# A helical minibinder against a YjbF family lipoprotein

The target was a YjbF family lipoprotein from Pseudomonadaceae, and the binder was a 67-residue miniprotein.

Target sequence: MNAYRLLALGVLACALSACNPLMQASLSTLGASFSSPAPLELTRAQVNSLPYYQIEITTQYGSAVMALVRTQGDLQYWQASSRQLLLLQDGVVVRTLGFPDDLLGTRLVPGSPFVTGLQHVGEDQASQRWIDLGPGYLLDVPLTGNLRRAGIETVHILDQDHRLLRIDERLSAPVKGMAATNSYWVDPNDGFILQSRQQVTPSLNVTITQLRPLRSLP

Starting design: HHHHGEPMTPEEFLEFQEQFEKLREATIRYFREELGASEADEADVRELFAQVNEALLHQYLAALQAQ

Computed backbone of the complex, before any changes:
């Protein structure tokens, strides 16, 4: 360990010791930080070794694993080790924090296809929501969509192939950059979304992959 | 609600992570400006902070599950 790592470790020990009792295990955390480097490839065994639900999120900035830290009804809070938080409601990204161009909020129409099940979507089904965009402080932006079935595809997740139904949602909005197509790969039996690609804000497109899902049955 | 000893909320933990990032940058700036740390030394320190940050998330998750 070079001198700068040792000095930085000292800084961390002092700062974390000044924290509230919740951080009392911080010194053991610092000791564990000298552990083996992270594996090069994410595996089912590695995912299952951790006692929490996990998704993988991929953006133009890279990929990260997020853990489920809270639920409020159908609203799920997903948190990365970096300073990023992503909220999902019925599989839709409804809020983000810690991205350069955050989605501040979303209001979904009640009884949406995301609640009743995307596996039931036919040729031409409407979706509707209103979003609040951080840059420019654009509030109550209408986001309309046209949902349609795009067929069965094989999606590889960790060590397994899944035969999933792709549902596309072609978006329209009075904001440049939100006229995009979202995709949802769902289990055709119950509509659970195992993977999605969503235009969250004009500059933020995310792919979300379920690794260890919180899965509820209707 | 005023429950002493409960884990941080996600929003509180996010704020903690922001302070952690500020500490990282202040530490690196001090090492560079006052101690003459090289770019390689700065990268080493960033890696240490990243490892600790991930471990702190796992500790936070463990605290949530203990509730």
């Amino acid at each position: 360990m070079n001198a700068y790592r040792l000095l930085a470790l000292g800084v961390l020990a002092c700062a974390l010791s000044a924290c509230n009792p919740l951080m009392q295990a911080s010194l053991s955390t610092l000791g564990a930080s000298f552990s083996s480097p992270a594996p090069l490839e994410l595996t089912r065994a590695q995912v299952n070794s951790l006692p929490y639900y996990q998704i993988e999120i991929t953006t133009q900035y890279g990929s990260a694993v997020m853990a489920l830290v809270r639920t409020q009804g159908d609203l799920q809070y997903w948190q990365a080790s970096s300073r990023q938080l992503l909220l999902l409601q019925d599989g839709v990204v409804v809020r983000t924090l810690g991205f350069p161009d955050d989605l501040l909020g979303t209001r979904l129409v009640p009884g949406s296809p995301f609640v009743t099940g995307l596996q039931h979507v036919g040729e031409d089904q409407a979706s509707q929501r209103w979003i609040d965009l951080g840059p420019g402080y654009l509030l109550d932006v209408p986001l309309t969509g046209n949902l349609r079935r795009a067929g069965i595809e094989t999606v590889h997740i960790l060590d397994q192939d899944h035969r999933l139904l792709r549902i596309d949602e072609r978006l329209s909005a009075p904001v440049k950059g939100m006229a995009a197509t979202n995709s949802y790969w769902v289990d055709p039996n119950d509509g659970f979304i195992l993977q999605s690609r969503q235009q969250v804000t004009p500059s933020l497109n995310v792919t979300i992959t379920q690794l260890r899902p919180l899965r509820s049955l209707p | 609600h005023h429950h002493h000893g409960e884990p941080m909320t996600p929003e509180e933990f996010l704020e903690f992570q922001e302070q952690f990032e500020k500490l990282r940058e202040a530490t690196i700036r001090y090492f560079r400006e006052e101690l003459g740390a090289s770019e390689a030394d700065e990268a080493d320190v960033r890696e240490l902070f990243a490892q600790v940050n991930e471990a702190l998330l796992h500790q936070y998750l463990a605290a949530l599950q203990a509730q």

The binder began as two helices joined by a loop. Its F20, F31 and L48 lay against a largely hydrophobic target helix bearing Y4, A8 and L12. Its P10, L14, L57 and L61 met the target's strands and adjoining loops, around V69, S81 and R83.

Nothing was measured in a laboratory: every structure and every effect came from computation. Each mutant was made from the working design, the best binder up to that point, and compared with it.

## 1. F31→D/A37→M

Binder F31 rested on target Y4, L7 and A8, while A37 touched Y4 and made a backbone hydrogen bond to it. Predicted binding was improved, and both edits were kept. Neither new residue held a steady contact, but the binder shifted, bringing its E54 against target L30 and G31. The contacts did not clearly explain the gain, and neither edit could be credited alone.

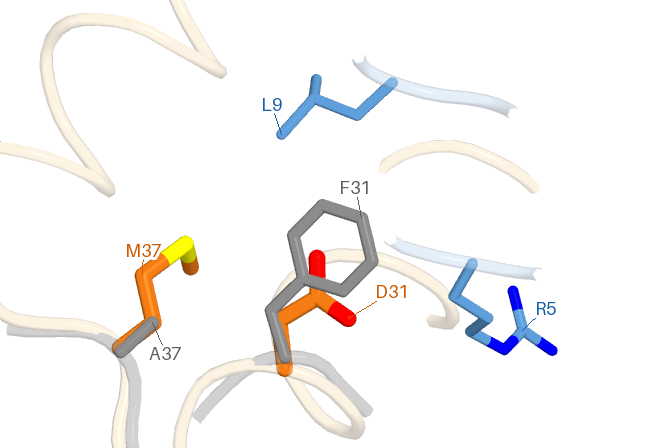
F31→D/A37→M near target R5 and L9, with old side chains gray, new ones orange and target residues blue. The close-ups each come from a single predicted structure, whose polar contacts are dashed; the discussion ignores those that don't recur across predictions.

## 2. T27→D

T27, in the binder's first helix, had no lasting contact with the target. The edit was predicted to be harmful and was dropped. The mutant could not be placed reliably; aspartate, a poor helix former, may have unsettled the binder itself.

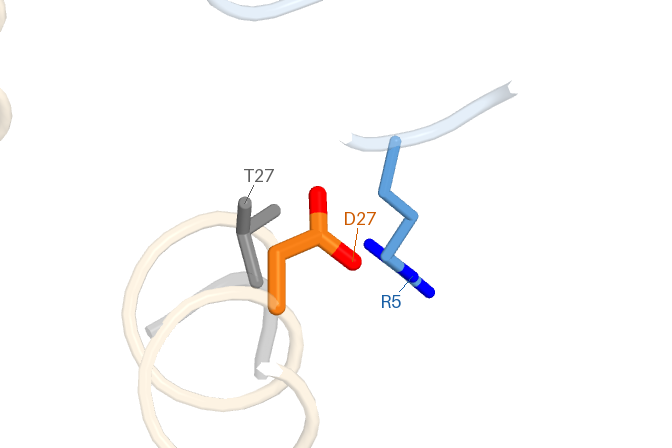
T27→D overlaid on the earlier pose, near target R5.

## 3. L57→Y

L57, in the binder's second helix, touched target L30 and S81. Tyrosine improved predicted binding and entered the working design. In a shifted pose, it lay across target Q79, A80 and S81 and hydrogen-bonded to the Q79 backbone. The broad ring probably covered this stretch better than leucine had.

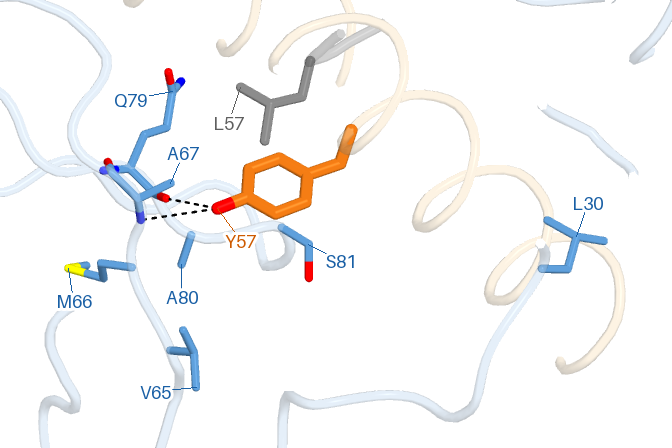
L57→Y with target L30, A67, Q79, A80 and S81.

## 4. A43→E/Y57→F

Binder A43 had no steady partner, whereas Y57 covered target Q79 to S81. Predicted binding was essentially unchanged, and neither edit was kept. E43 stayed free of the target, and F57 retained the packing without the hydrogen bond, suggesting that the ring mattered more than its hydroxyl.

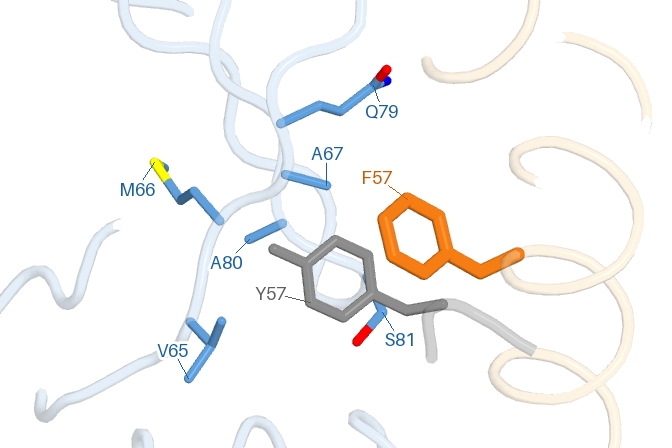
Y57→F with target Q79, A80 and S81.

## 5. M37→F

M37, in the binder's connecting loop, had by now settled against target Y4. Phenylalanine sharply reduced predicted binding, so methionine stayed. No dependable pose emerged, but a rigid ring may have fitted poorly where a small or flexible side chain could sit.

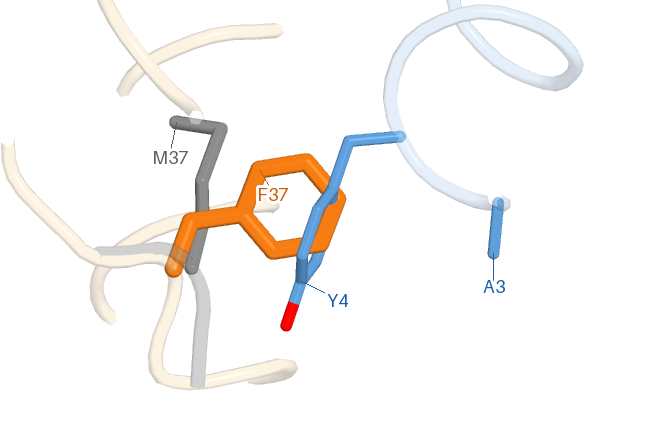
M37→F overlaid on the earlier pose, beside target A3 and Y4.

## 6. Q17→E/H58→Q

Binder Q17 hydrogen-bonded to the backbone of target S81 and touched R83; binder H58 touched target L50 and hydrogen-bonded to Y52. The pair was predicted to be harmless but was not adopted. E17 kept only the R83 contact, and Q58 merely grazed L50 and Y52, so both hydrogen bonds appeared dispensable.

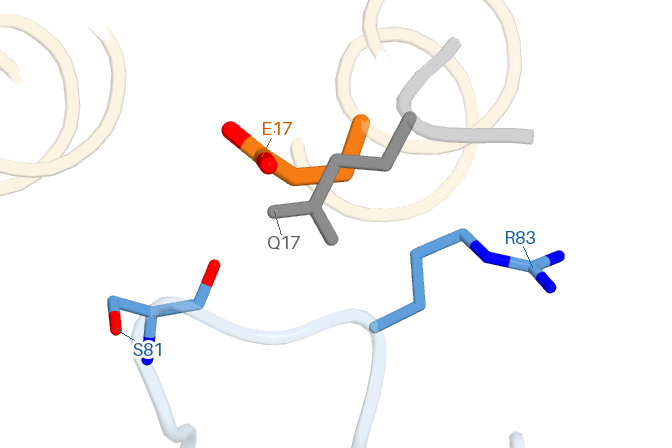
Q17→E with target S81 and R83.

## 7. D44→E

D44, in the binder's second helix, only brushed target R5. The edit was predicted to be helpful and was carried forward. Glutamate lay against R5, its extra methylene probably giving the same negative charge better reach toward the arginine.

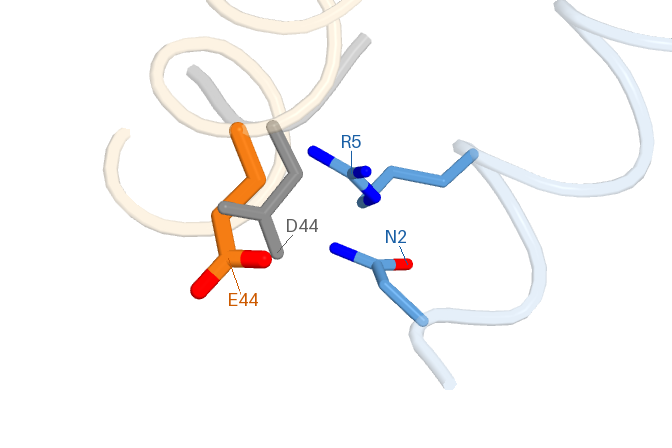
D44→E with target N2 and R5.

## 8. Y57→T

Binder Y57 spanned target Q79, A80 and S81. With threonine, predicted binding was greatly reduced, and tyrosine was retained. The pose was uncertain, but a short, branched side chain presumably could not cover the surface that either aromatic ring had.

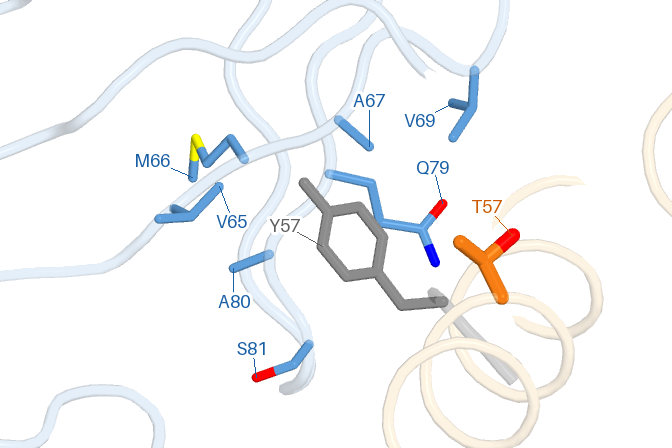
Y57→T with target A67, V69, Q79, A80 and S81.

## 9. L14→Q

L14, in the binder's first helix, nestled among target R83, Q84, L85 and L97. Glutamine was predicted to be very harmful and was discarded. No convincing complex was modelled; a polar amide probably suited the target's two leucines poorly.

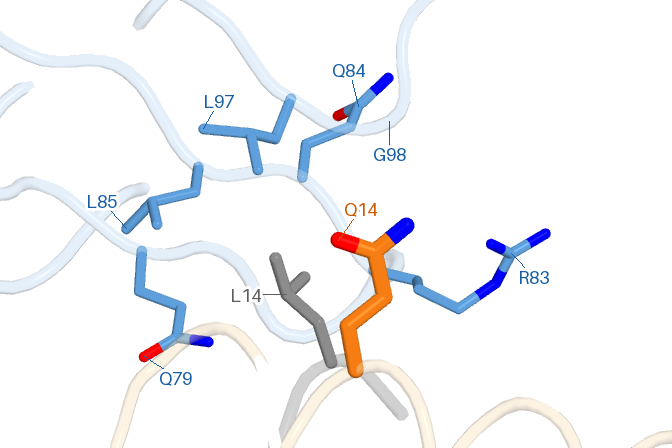
L14→Q overlaid on the earlier pose, among target R83, Q84, L85 and L97.

## 10. L14→Y

The same binder leucine, seated against target R83 to L85 and L97, was changed to tyrosine. Predicted binding was severely reduced, and leucine remained. This mutant also lacked a reliable pose. Together, the two replacements suggested a site intolerant of added polarity or bulk.

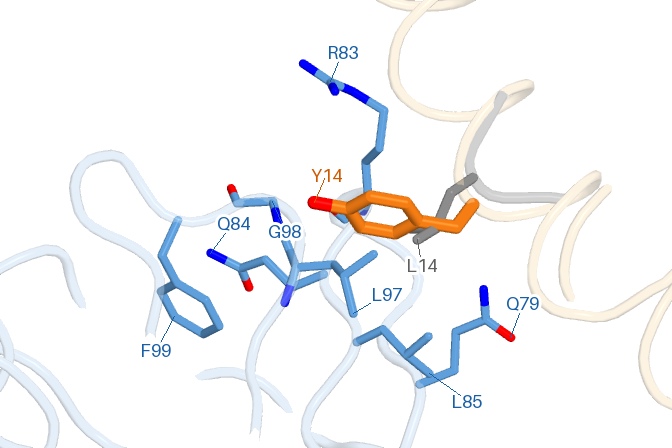
L14→Y overlaid on the earlier pose, among target R83, L85, L97 and F99.

## 11. L61→F

L61, late in the binder's second helix, contacted target Y52 and A67. The edit strongly reduced predicted binding and was set aside. The binder's placement became uncertain. Since both side chains are hydrophobic, size or shape was the likelier cause.

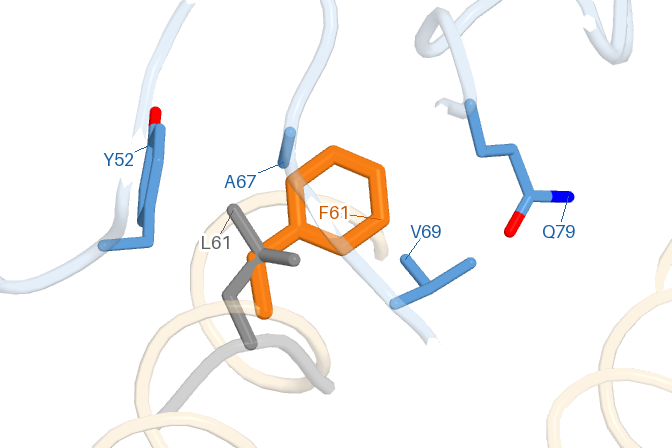
L61→F with target Y52, A67, V69 and Q79.

## 12. F13→Y

Binder F13 made only glancing contact with target Q79. Tyrosine was predicted to be highly harmful and was not kept. No trustworthy pose resulted, and so slight a contact did not explain the loss. The added hydroxyl may have been buried without a partner.

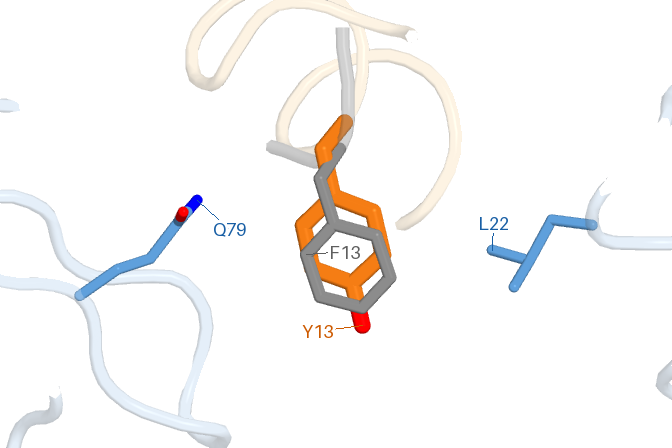
F13→Y overlaid on the earlier pose, near target L22 and Q79.

## 13. F20→V

F20, in the binder's first helix, leaned on target L12. Predicted binding was much reduced, leaving the working design as it was. The complex could not be modelled with confidence; valine was perhaps too short to reach L12, and it also favors helices less.

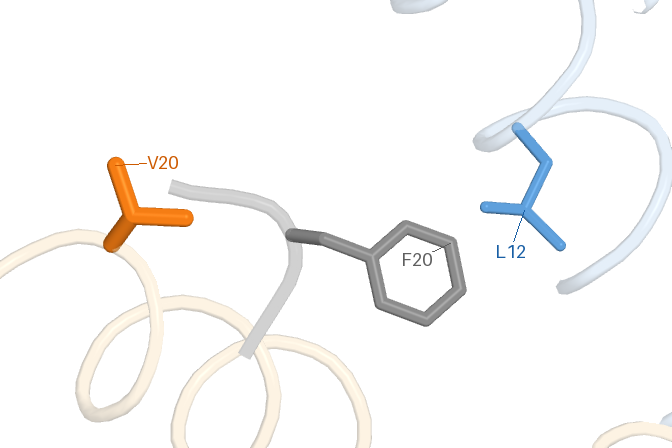
F20→V overlaid on the earlier pose, beside target L12.

## 14. D31→F

Binder D31 at this stage touched only target Y4. Restoring the starting phenylalanine improved predicted binding, and the edit was kept. The ring contacted target Y4, L7 and A8, while binder E44 gained a salt bridge with target R5. This hydrophobic patch probably preferred a ring to a charge, hinting that the first mutant had gained despite its aspartate.

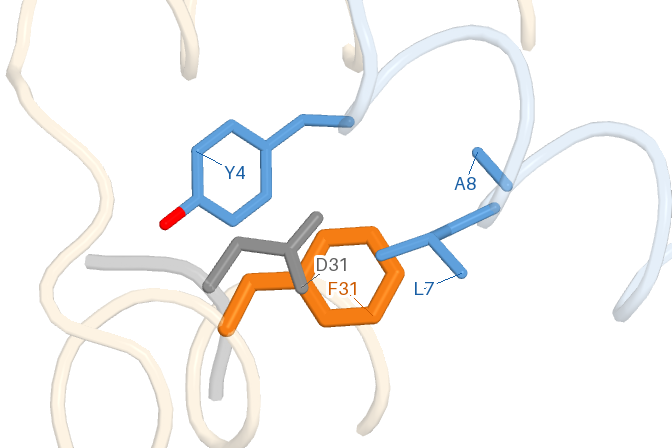
D31→F with target Y4, L7 and A8.

## 15. V45→A

V45, in the binder's second helix, sat against target Y4 and A8. Alanine left predicted binding about unchanged, and valine stayed. A45 scarcely reached target Y4 and R5, but new contacts, including binder F49 with target A8, may have compensated.

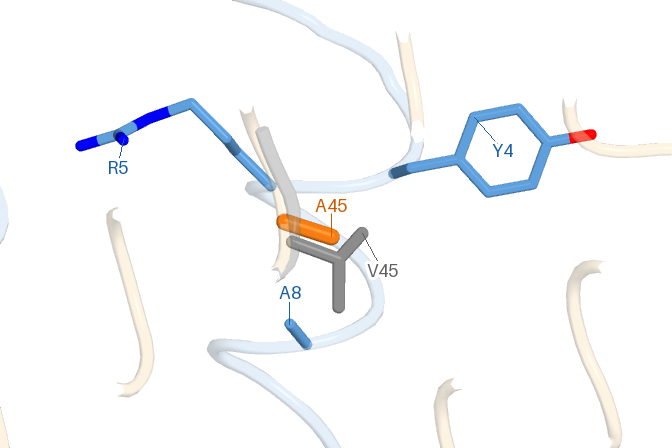
V45→A with target Y4, R5 and A8.

## 16. E18→R/H58→Q

Binder E18 lay against target R83, and binder H58 now only skimmed target L50 and Y52. These edits were predicted to be harmless, though neither was carried forward. R18 still touched R83, and Q58 grazed Y52. Tolerance of the reversed charge suggested that position 18 supplied little electrostatic attraction.

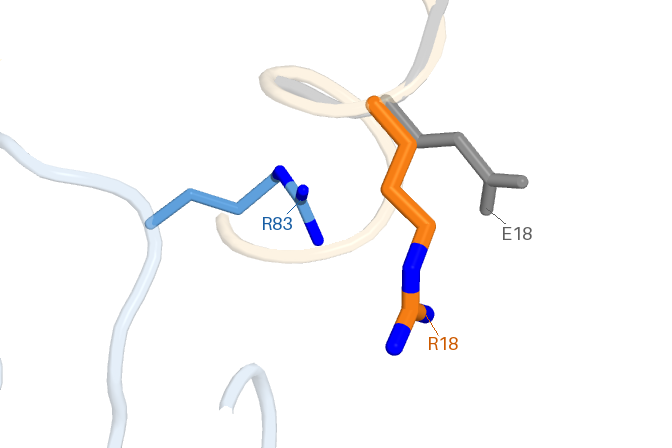
E18→R beside target R83.

## 17. E11→N

E11, early in the binder's first helix, formed a salt bridge with target R70. Predicted binding was effectively unchanged, and glutamate was retained. Asparagine lost the bridge and only brushed target L85 and L97, so that charge pair probably contributed little.

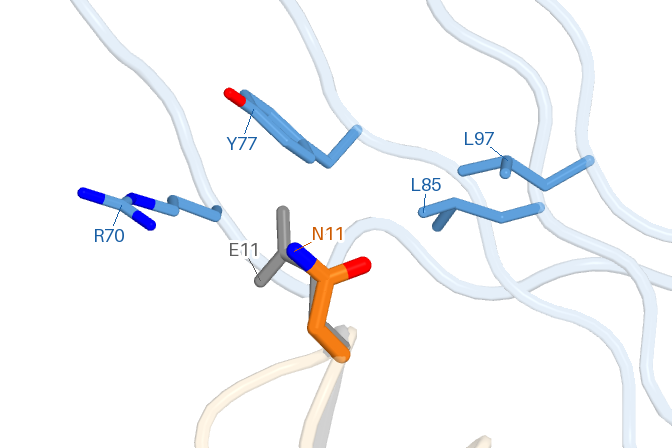
E11→N with target R70, Y77, L85 and L97.

## The final design and what the target favors

Mutant 14 was the best of the series. It differed from the start by A37→M/D44→E/L57→Y, and its predicted binding was greatly improved, with a confidently modelled interface.

Final design: HHHHGEPMTPEEFLEFQEQFEKLREATIRYFREELGMSEADEAEVRELFAQVNEALYHQYLAALQAQ

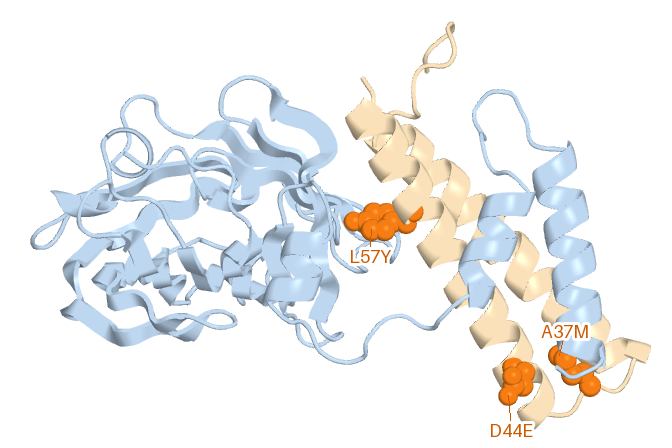
The final complex, with the target pale blue, the binder pale orange and the side chains that differ from the start as orange spheres.

The predictions favor a binder that covers two target surfaces with well-fitted hydrophobic side chains. Along the target helix, they favor phenylalanine at binder positions 20 and 31, with glutamate at 44 to reach target R5. Methionine fits at binder position 37, although its own benefit was never isolated. Against the strands, they favor leucine at binder positions 14 and 61 and an aromatic ring at 57 over target Q79 to S81.

The polar contacts of binder positions 11, 17, 18 and 58 appear more forgiving, and 45 accepts a smaller side chain. The predictions argue against aspartate at 27 or 31, short branched residues at 20 or 57, a polar amide at 14, an added hydroxyl at 13, and aromatic rings at 14, 37 or 61.